# Interface mutations in a minibinder against hydroxymethylglutaryl-CoA lyase

The target was hydroxymethylglutaryl-CoA lyase from Actinomycetota.

Target sequence: MTELPDRVTIREVGPRDGLQSEKPLPVEDRVRLIEALSETGVPRLEAVSFVSPKAVPAMADAAAVWRRVRKVSHVEYSALVPNRRGAEDAVRASGFASLQAFLATADGYNRKNVGKSVDESIADVAEVVGVAEPVGLPVEVSISTSFGDPYEGDVVPARVLEVAERVLDAGAQRISLADTTGMATPTRIWEVVGLLQQRLPDAPINLHLHDTRGTAMANMLAAMQIGITEFDASIGGLGGSPFAPGANGNLATEDVVHMLSDMGVETGIDLDRVLAAASLLESLVGHRVNSQVTKAGPRWVLASR

Starting binder sequence: MRRRRRKRRIFIKYYLIGRQLVRRILAYLYRVARTGGADDTPQARRYFYIYYETLRDALKRFEEQLGPEALRALIRALA

Modelled complex:
Amino acid sequence: MTELPDRVTIREVGPRDGLQSEKPLPVEDRVRLIEALSETGVPRLEAVSFVSPKAVPAMADAAAVWRRVRKVSHVEYSALVPNRRGAEDAVRASGFASLQAFLATADGYNRKNVGKSVDESIADVAEVVGVAEPVGLPVEVSISTSFGDPYEGDVVPARVLEVAERVLDAGAQRISLADTTGMATPTRIWEVVGLLQQRLPDAPINLHLHDTRGTAMANMLAAMQIGITEFDASIGGLGGSPFAPGANGNLATEDVVHMLSDMGVETGIDLDRVLAAASLLESLVGHRVNSQVTKAGPRWVLASR
Amino acid sequence: MRRRRRKRRIFIKYYLIGRQLVRRILAYLYRVARTGGADDTPQARRYFYIYYETLRDALKRFEEQLGPEALRALIRALA
Repeated sequence: MTELPDRVTIREVGPRDGLQSEKPLPVEDRVRLIEALSETGVPRLEAVSFVSPKAVPAMADAAAVWRRVRKVSHVEYSALVPNRRGAEDAVRASGFASLQAFLATADGYNRKNVGKSVDESIADVAEVVGVAEPVGLPVEVSISTSFGDPYEGDVVPARVLEVAERVLDAGAQRISLADTTGMATPTRIWEVVGLLQQRLPDAPINLHLHDTRGTAMANMLAAMQIGITEFDASIGGLGGSPFAPGANGNLATEDVVHMLSDMGVETGIDLDRVLAAASLLESLVGHRVNSQVTKAGPRWVLASR
Repeated sequence: MRRRRRKRRIFIKYYLIGRQLVRRILAYLYRVARTGGADDTPQARRYFYIYYETLRDALKRFEEQLGPEALRALIRALA
């Protein structure tokens, strides 16, 4: 009794989320990574963030990176924007298929992350929508503490629903439920995601999962069991959590593609090209990545006698 | 798929979601009973109604898709 979706859509987040905690790379190296990932068959790619360079040095020069990227017509590129100013910069840079905003479920986390209350961040979402809507750009909102808050602990599903409803009322068109803190487990996935699916049937839901506590693949399977087909993954599993130094972050693109391929779930993604992009990533960041398929090889690489 | 695979997929989805809604509903009722109503705040009651209404509406949508026999099977599984 385990009917799964026939297809999953992966958004590659390595160039933005993955690199955000790394030492800043030159513009040309970020362009190389984005272009390599554009050729893997990923249908969606989070390319840059229009944030303050002082706050996030690794994401500096977003416009210069984006201007130099050779765009591939079948890839939907997105930009992360924290506020109206970021949205204006993204629109000016042109060529994005969507904008991504973000907030948490509690003021404590939200103030540490963006210096604002949740209410103030919802007002920022409305301003981002005000910039994006006239030019036909959909806005997706990521709810960073959807499965747990690092200061308060459990986040009840109804609170996540309240925040989701408010950002949709502000004009967001899509929701991303993010496990930024790595606190999700399969039963929490069914609980939070299931509530939103039932209460908000017209809002597309994406999941952004972290492997901080080793649950990301199990949580992905749990979400697929209730019909979720949109997920973020990061090349190499790159990206950490400031709340758990040394722990893994994002779900790794190569590990996800390898697993889904053997299960007969279509992604449109070429694992060999993903593995080549992971190798490029290691050379650019100067360290080994955390993904497992990069180390073990895919399951069809057999042992020598 | 066919029709049989689709029916199983729908059943599994509503079962997994429904279990969580039932758990939240029962946790609220248990907590209120155990504390003599001390934990029955306006917010806790508001959240209880969200879970209850969601389950009610989900069961209705399930019955519309798969009929009353399937609904009885789902309710037995949730109990």

All structures and binding outcomes described here were predicted by computation rather than measured.

## The target's N-terminus and the surface around A158

The first variant combined the binder mutations I12M and Q43E. In the starting design, the initial reference, I12 on helix 1 lay against target M1, while Q43 on helix 2 had no lasting target contact. Predicted binding was essentially unchanged, and neither mutation was kept. M12 rested on target E3 and Q225 instead, apparently trading one packing arrangement for another of similar value.

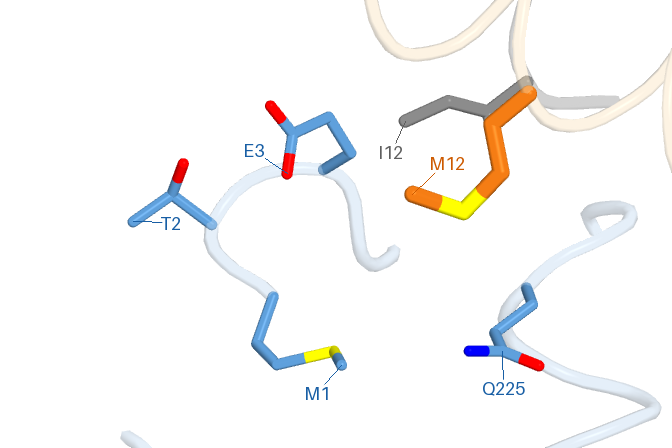
Binder mutation I12M, with the old side chain in gray, the new one in orange and target M1, T2, E3 and Q225 in blue. These views use one predicted model apiece and draw its polar contacts as dashes; the text follows the consensus of the predictions, so the two can differ.

Y14I and Y51G replaced two binder tyrosines. Y14 only grazed target Q198, whereas Y51 packed against target P157 and A158 and hydrogen-bonded to the A158 backbone. The result was a large predicted loss. The variant could not be placed reliably on the target. Removal of the Y51 ring was the likelier cause, especially as glycine also tends to destabilize helices, but the mutations were not tested separately.

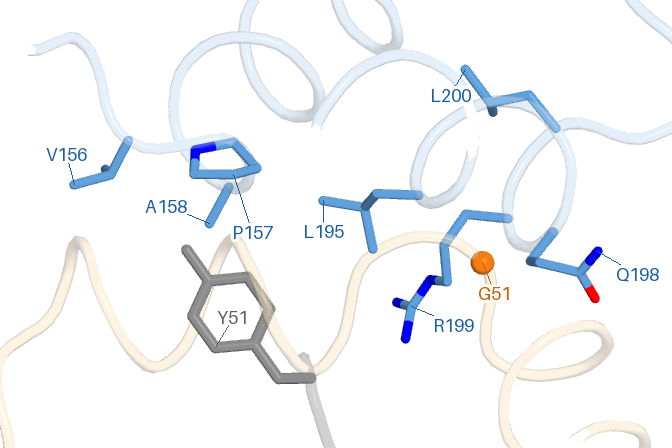
Y51G, overlaid on the reference pose, with target residues including P157, A158 and L195.

## The target helix from W190 to R199

In the next variant, Q20A shortened a binder side chain that lay against target W190 and E191, and Y49L altered one outside the contact surface. The pair was predicted to be neutral and was not retained. A20 still reached W190 and E191, suggesting that a methyl group was enough at this position.

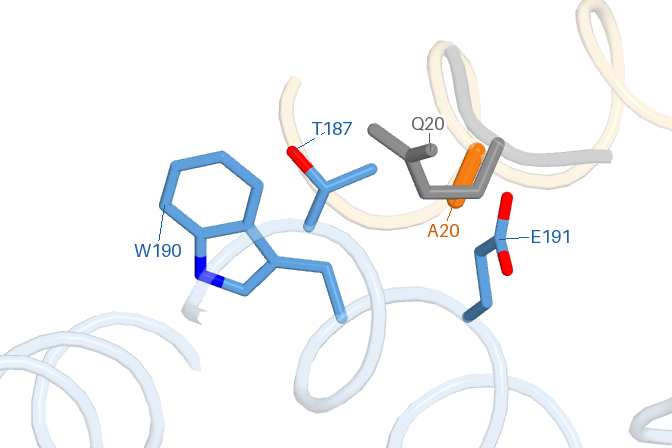
Q20A beside target T187, W190 and E191.

Y14H was paired with E53D. Binder Y14 made marginal contact with target Q198, and binder E53 formed a salt bridge with target R199. The variant ranked about level with the reference, which stayed in place. H14 remained peripheral, while the shorter D53 hardly reached R199, so that salt bridge appeared dispensable.

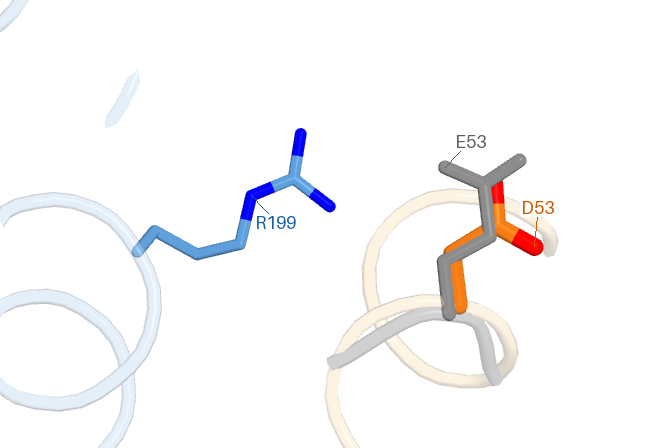
E53D and target R199.

L16P and T54P introduced proline into binder helices 1 and 2. L16 had packed against target W190, Q225 and I226, and T54 against target L195, Q198 and R199, with a hydrogen bond to R199. Predicted binding was greatly reduced, and no dependable bound arrangement emerged. Proline lacks the backbone NH needed for helical hydrogen bonding, so either mutation could have distorted a contact helix.

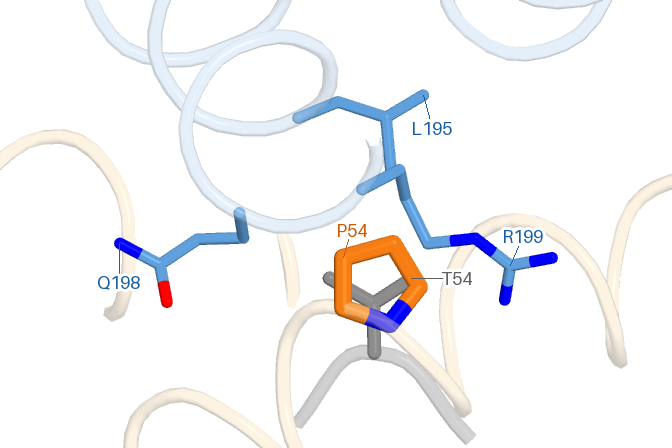
T54P, superimposed on the reference pose, with target L195, Q198 and R199.

## Binder helix 1, from target E3 to P157

I12Q and R24L were then tested together. Binder I12 touched target M1. Binder R24 packed against target P157 and E191 and formed a salt bridge with E191, but also lay near the positively charged target R188. This variant gave a predicted gain and became the reference.

Q12 hydrogen-bonded to the backbone of target E3 and Q225, which the side chains of isoleucine and the earlier methionine were not equipped to do. L24 preserved the packing on P157 and E191, giving up the salt bridge but also the like-charge repulsion. Either change, or both, could have accounted for the gain.

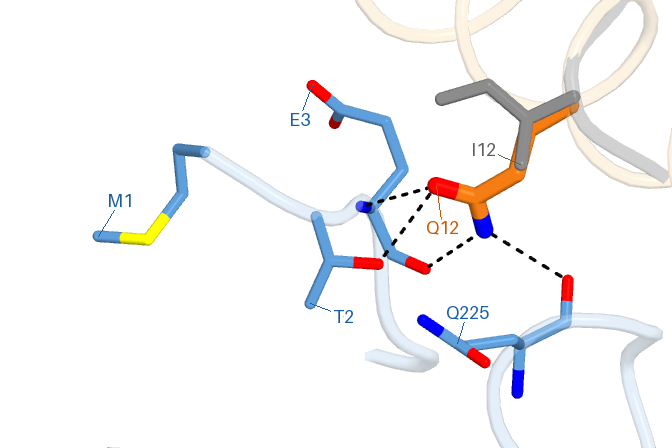
I12Q among target M1, T2, E3 and Q225.

On this background, R9F was combined with Q20A. Binder R9 lay against target E3 and hydrogen-bonded to the backbone of target L4, while Q20 contacted target W190 and E191. The combination was computed to be favorable, and both mutations were carried into a new reference.

F9 packed against target E3 and G227, and A20 retained the contacts of Q20. Binder Q12 also gained packing on target Q225, as did binder A58 on target Q198. An aromatic ring may suit the backbone surface left accessible by a glycine. The earlier neutral result for Q20A with Y49L pointed toward R9F as the contributor, without isolating it.

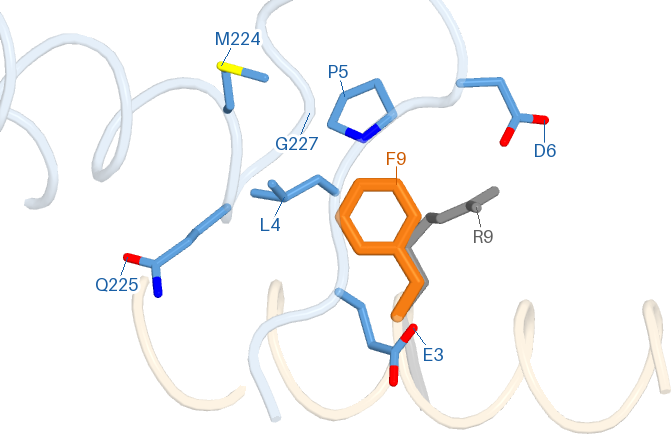
R9F with nearby target residues, including E3, L4 and G227.

## The flanks of the interface and positions beyond it

R5M and Y51W altered opposite ends of the interface. Binder R5 formed salt bridges with target E3 and D6 and a hydrogen bond to the target L4 backbone. Binder Y51 packed against target A158 and L195 and bonded to the A158 backbone. The variant ranked lower than the reference.

M5 scarcely reached E3. W51 spread across target V156, P157, A158 and L195 but lacked the tyrosine's hydrogen bond. Binder Y47 also lost contact with target E162, and binder R23 lost its salt bridge to target E191. The broader packing apparently failed to make up for the missing polar interactions.

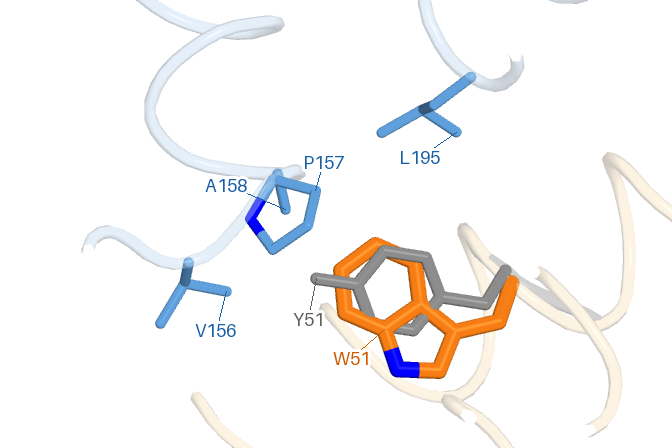
Y51W against target V156, P157, A158 and L195.

Q43L and A73R changed positions on binder helices 2 and 3 that had no consistent contact with the target. Predicted binding was unchanged, so the reference stood. Neither new side chain engaged the target, which probably explained the lack of effect.

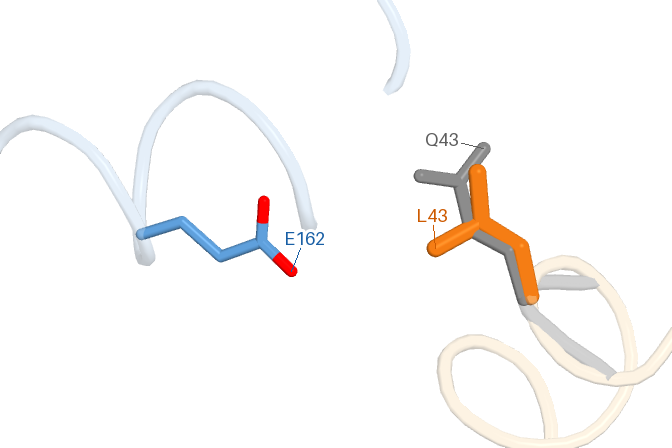
Q43L shown with target E162.

K7E and A27G, both on binder helix 1, also replaced residues without a regular target partner. They were predicted to be neutral and were left behind. Both positions stayed out of contact, where even a charge reversal and a glycine seemed tolerable.

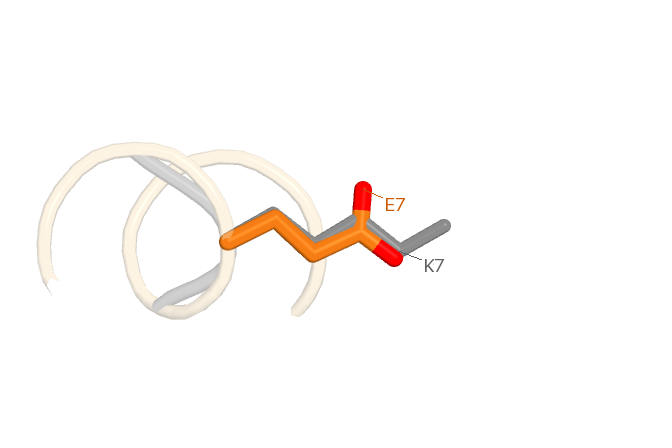
K7E, with no target residue near enough to be shown.

## Packing near target I226 and E191

K13F and L24V modified the contact face of binder helix 1, where K13 rested on target I226 and L24 on target P157 and E191. Together they were computed to be unfavorable. F13 kept I226 and added target Q197, but V24 no longer reached P157. Packing was also lost between binder Q12, I17 and Y47 and target Q225, I226 and E162, respectively. Valine may have been too short, or the new ring may have displaced its neighbors.

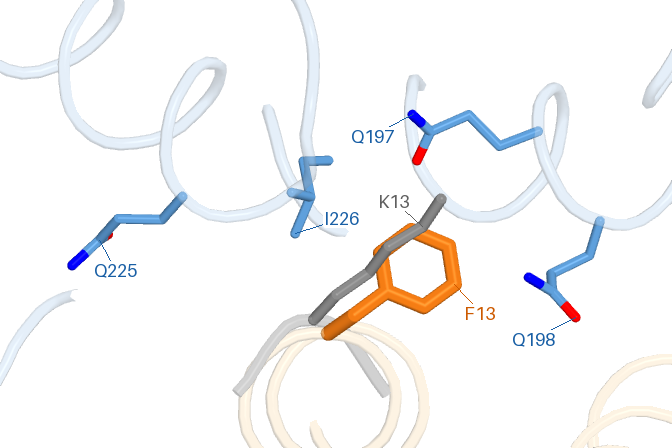
K13F near target Q197, Q198, Q225 and I226.

The adjacent binder mutations A20L and L21M followed. A20 sat against target W190 and E191, and L21 lightly brushed target L195. This variant ranked far below the reference. L20 contacted the same residues as alanine and M21 packed against L195, but binder Q12, I17 and A58 lost their respective packing on target Q225, I226 and Q198. A branched leucine at position 20 might have wedged the helix away. However, glutamine had been accommodated there earlier, so size alone was not a sufficient explanation, and M21 may have contributed.

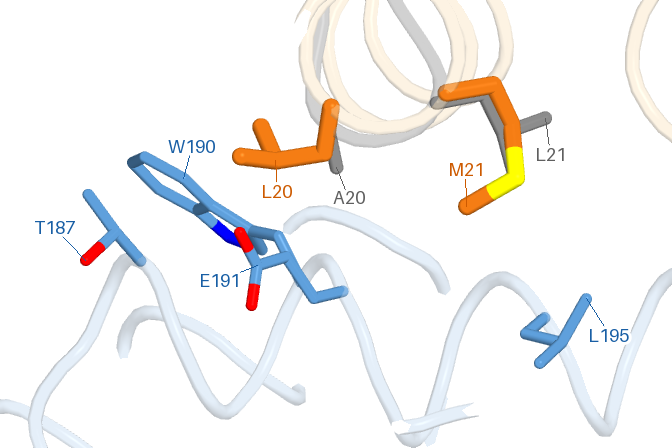
A20L and L21M with target T187, W190, E191 and L195.

## Outlying positions and the charged rim

L66A and I75R removed large hydrophobic side chains from binder helices 2 and 3, neither in sustained contact with the target. There was no appreciable predicted gain or loss, and the reference was retained. The replacements likewise stayed clear of the target, consistent with these positions playing little part in recognition.

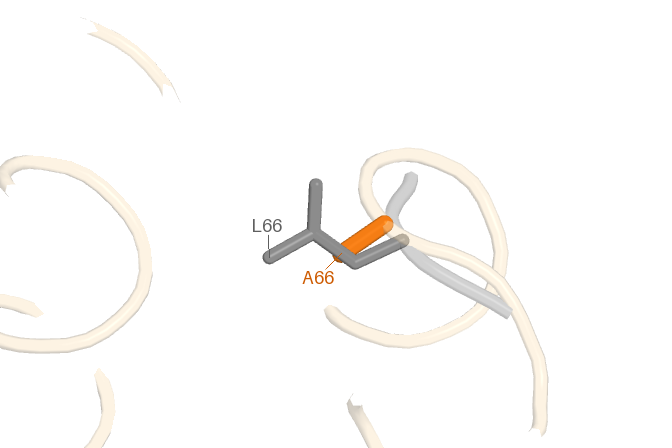
L66A, with no target residue within drawing range.

R23K was introduced alongside L26N. Binder R23 packed against target T187 and formed a salt bridge with target E191, close to the like charge of target R188; binder L26 had no stable partner. The variant ranked about the same and was not adopted. K23 preserved the packing and the salt bridge without the close approach to R188, suggesting that either basic residue could serve here. N26 remained out of contact.

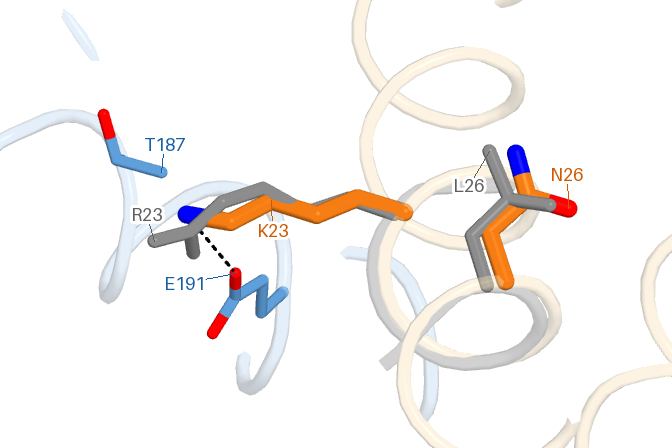
R23K and L26N with target T187 and E191.

Another variant carried R5V and I50L. Binder R5 made polar contacts with target E3, L4 and D6, while I50 only skimmed target A158, L161, L195 and R199. Predicted binding was about the same, and the reference was kept.

V5 made little contact with E3. L50 settled against the residues that isoleucine had skimmed, and binder E53 lost its salt bridge to R199. Either the R5 interactions mattered little, which would implicate Y51W in the earlier predicted loss with R5M, or closer packing by L50 offset their removal.

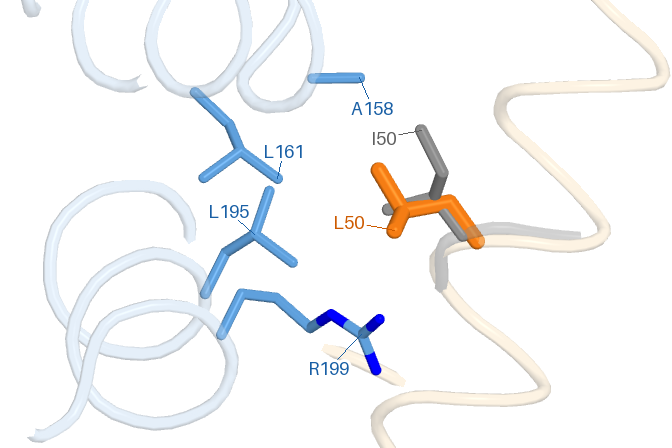
I50L facing target A158, L161, L195 and R199.

## Contacts around target G227, P157 and L195

F9R and L24R restored the starting arginines at these binder positions while leaving Q12 and A20 in place. F9 had lain against target E3 and G227, and L24 against target P157 and E191. The double reversion was predicted to be deleterious.

R9 did not reach G227, and R24 recovered the E191 salt bridge along with its proximity to target R188. Binder R5 also lost its bonds to target E3 and L4. At least one of F9 and L24 therefore appeared to matter, and the restored salt bridge did not compensate.

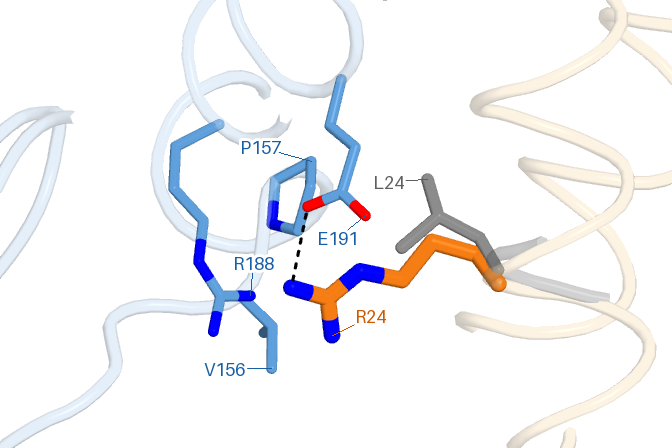
L24R with target V156, P157, R188 and E191.

L21Y and T54E changed binder residues facing the same target helix. L21 was in slight contact with target L195, and T54 packed against target L195, Q198 and R199. The pair was computed to be strongly unfavorable.

Y21 hydrogen-bonded to the target G194 backbone and packed against L195 and Q198. E54 formed a salt bridge with R199, but binder E53 lost its own, and neither E54 nor binder A58 packed on Q198. These contacts alone did not explain so large a loss. Crowding by larger side chains, or the cost of partly burying a carboxylate beside L195, may have outweighed the new bonds.

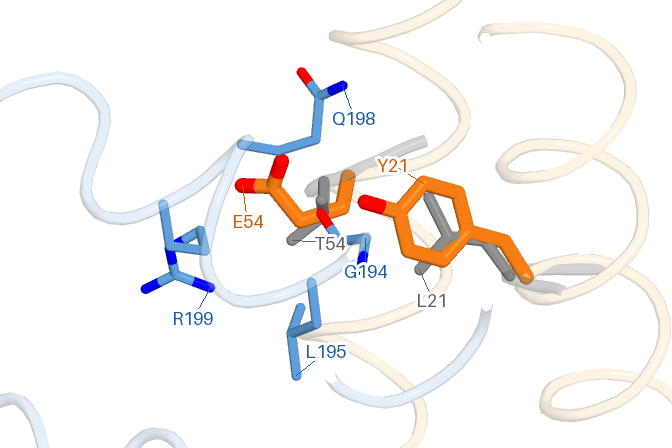
T54E and L21Y with target G194, L195, Q198 and R199.

## The interface as a whole

The best design carried R9F, I12Q, Q20A and R24L. It ranked far higher than the starting design, and its interface was predicted with confidence.

Final binder sequence: MRRRRRKRFIFQKYYLIGRALVRLILAYLYRVARTGGADDTPQARRYFYIYYETLRDALKRFEEQLGPEALRALIRALA

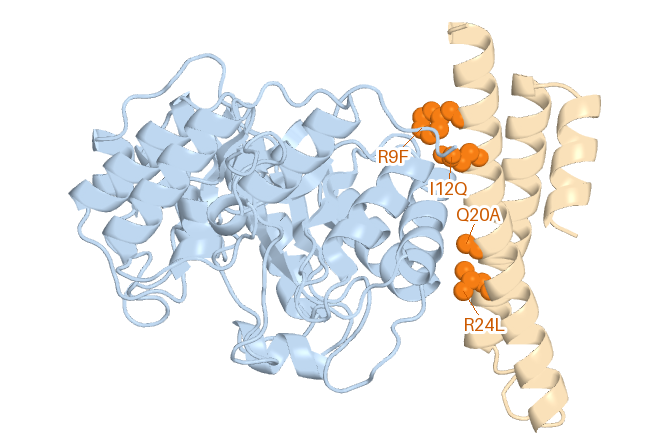
The final complex, with the target in pale blue, the binder in pale orange and the side chains changed by R9F, I12Q, Q20A and R24L as orange spheres.

The predictions favored a binder that met this target with two intact helices. On helix 1, the preferred combination was an aromatic ring at position 9 against target E3 and G227, an amide at 12 bonding to the target backbone, a small residue at 20 against target W190 and E191, and leucine at 24 against target P157. These mutations arrived in pairs, so their individual contributions remained uncertain. Hydrophobic L16 and I17 covered the target surface around W190, G194 and I226, and either arginine or lysine at 23 paired with target E191.

On helix 2, the favored design kept Y47 and Y51, which combined ring packing with hydrogen bonds to target E162 and A158, respectively, and the compact T54 against target L195, Q198 and R199. Binder R46, E53 and R61 added polar contacts, although the E53 salt bridge seemed expendable.

The predictions argued against variants with proline at 16 and 54, glycine or tryptophan at 51, phenylalanine at 13 with valine at 24, or arginine at both 9 and 24. They strongly disfavored the longer or bulkier pairs tried at 20, 21 and 54, even when these made new contacts. Changes away from the interface offered no predicted benefit.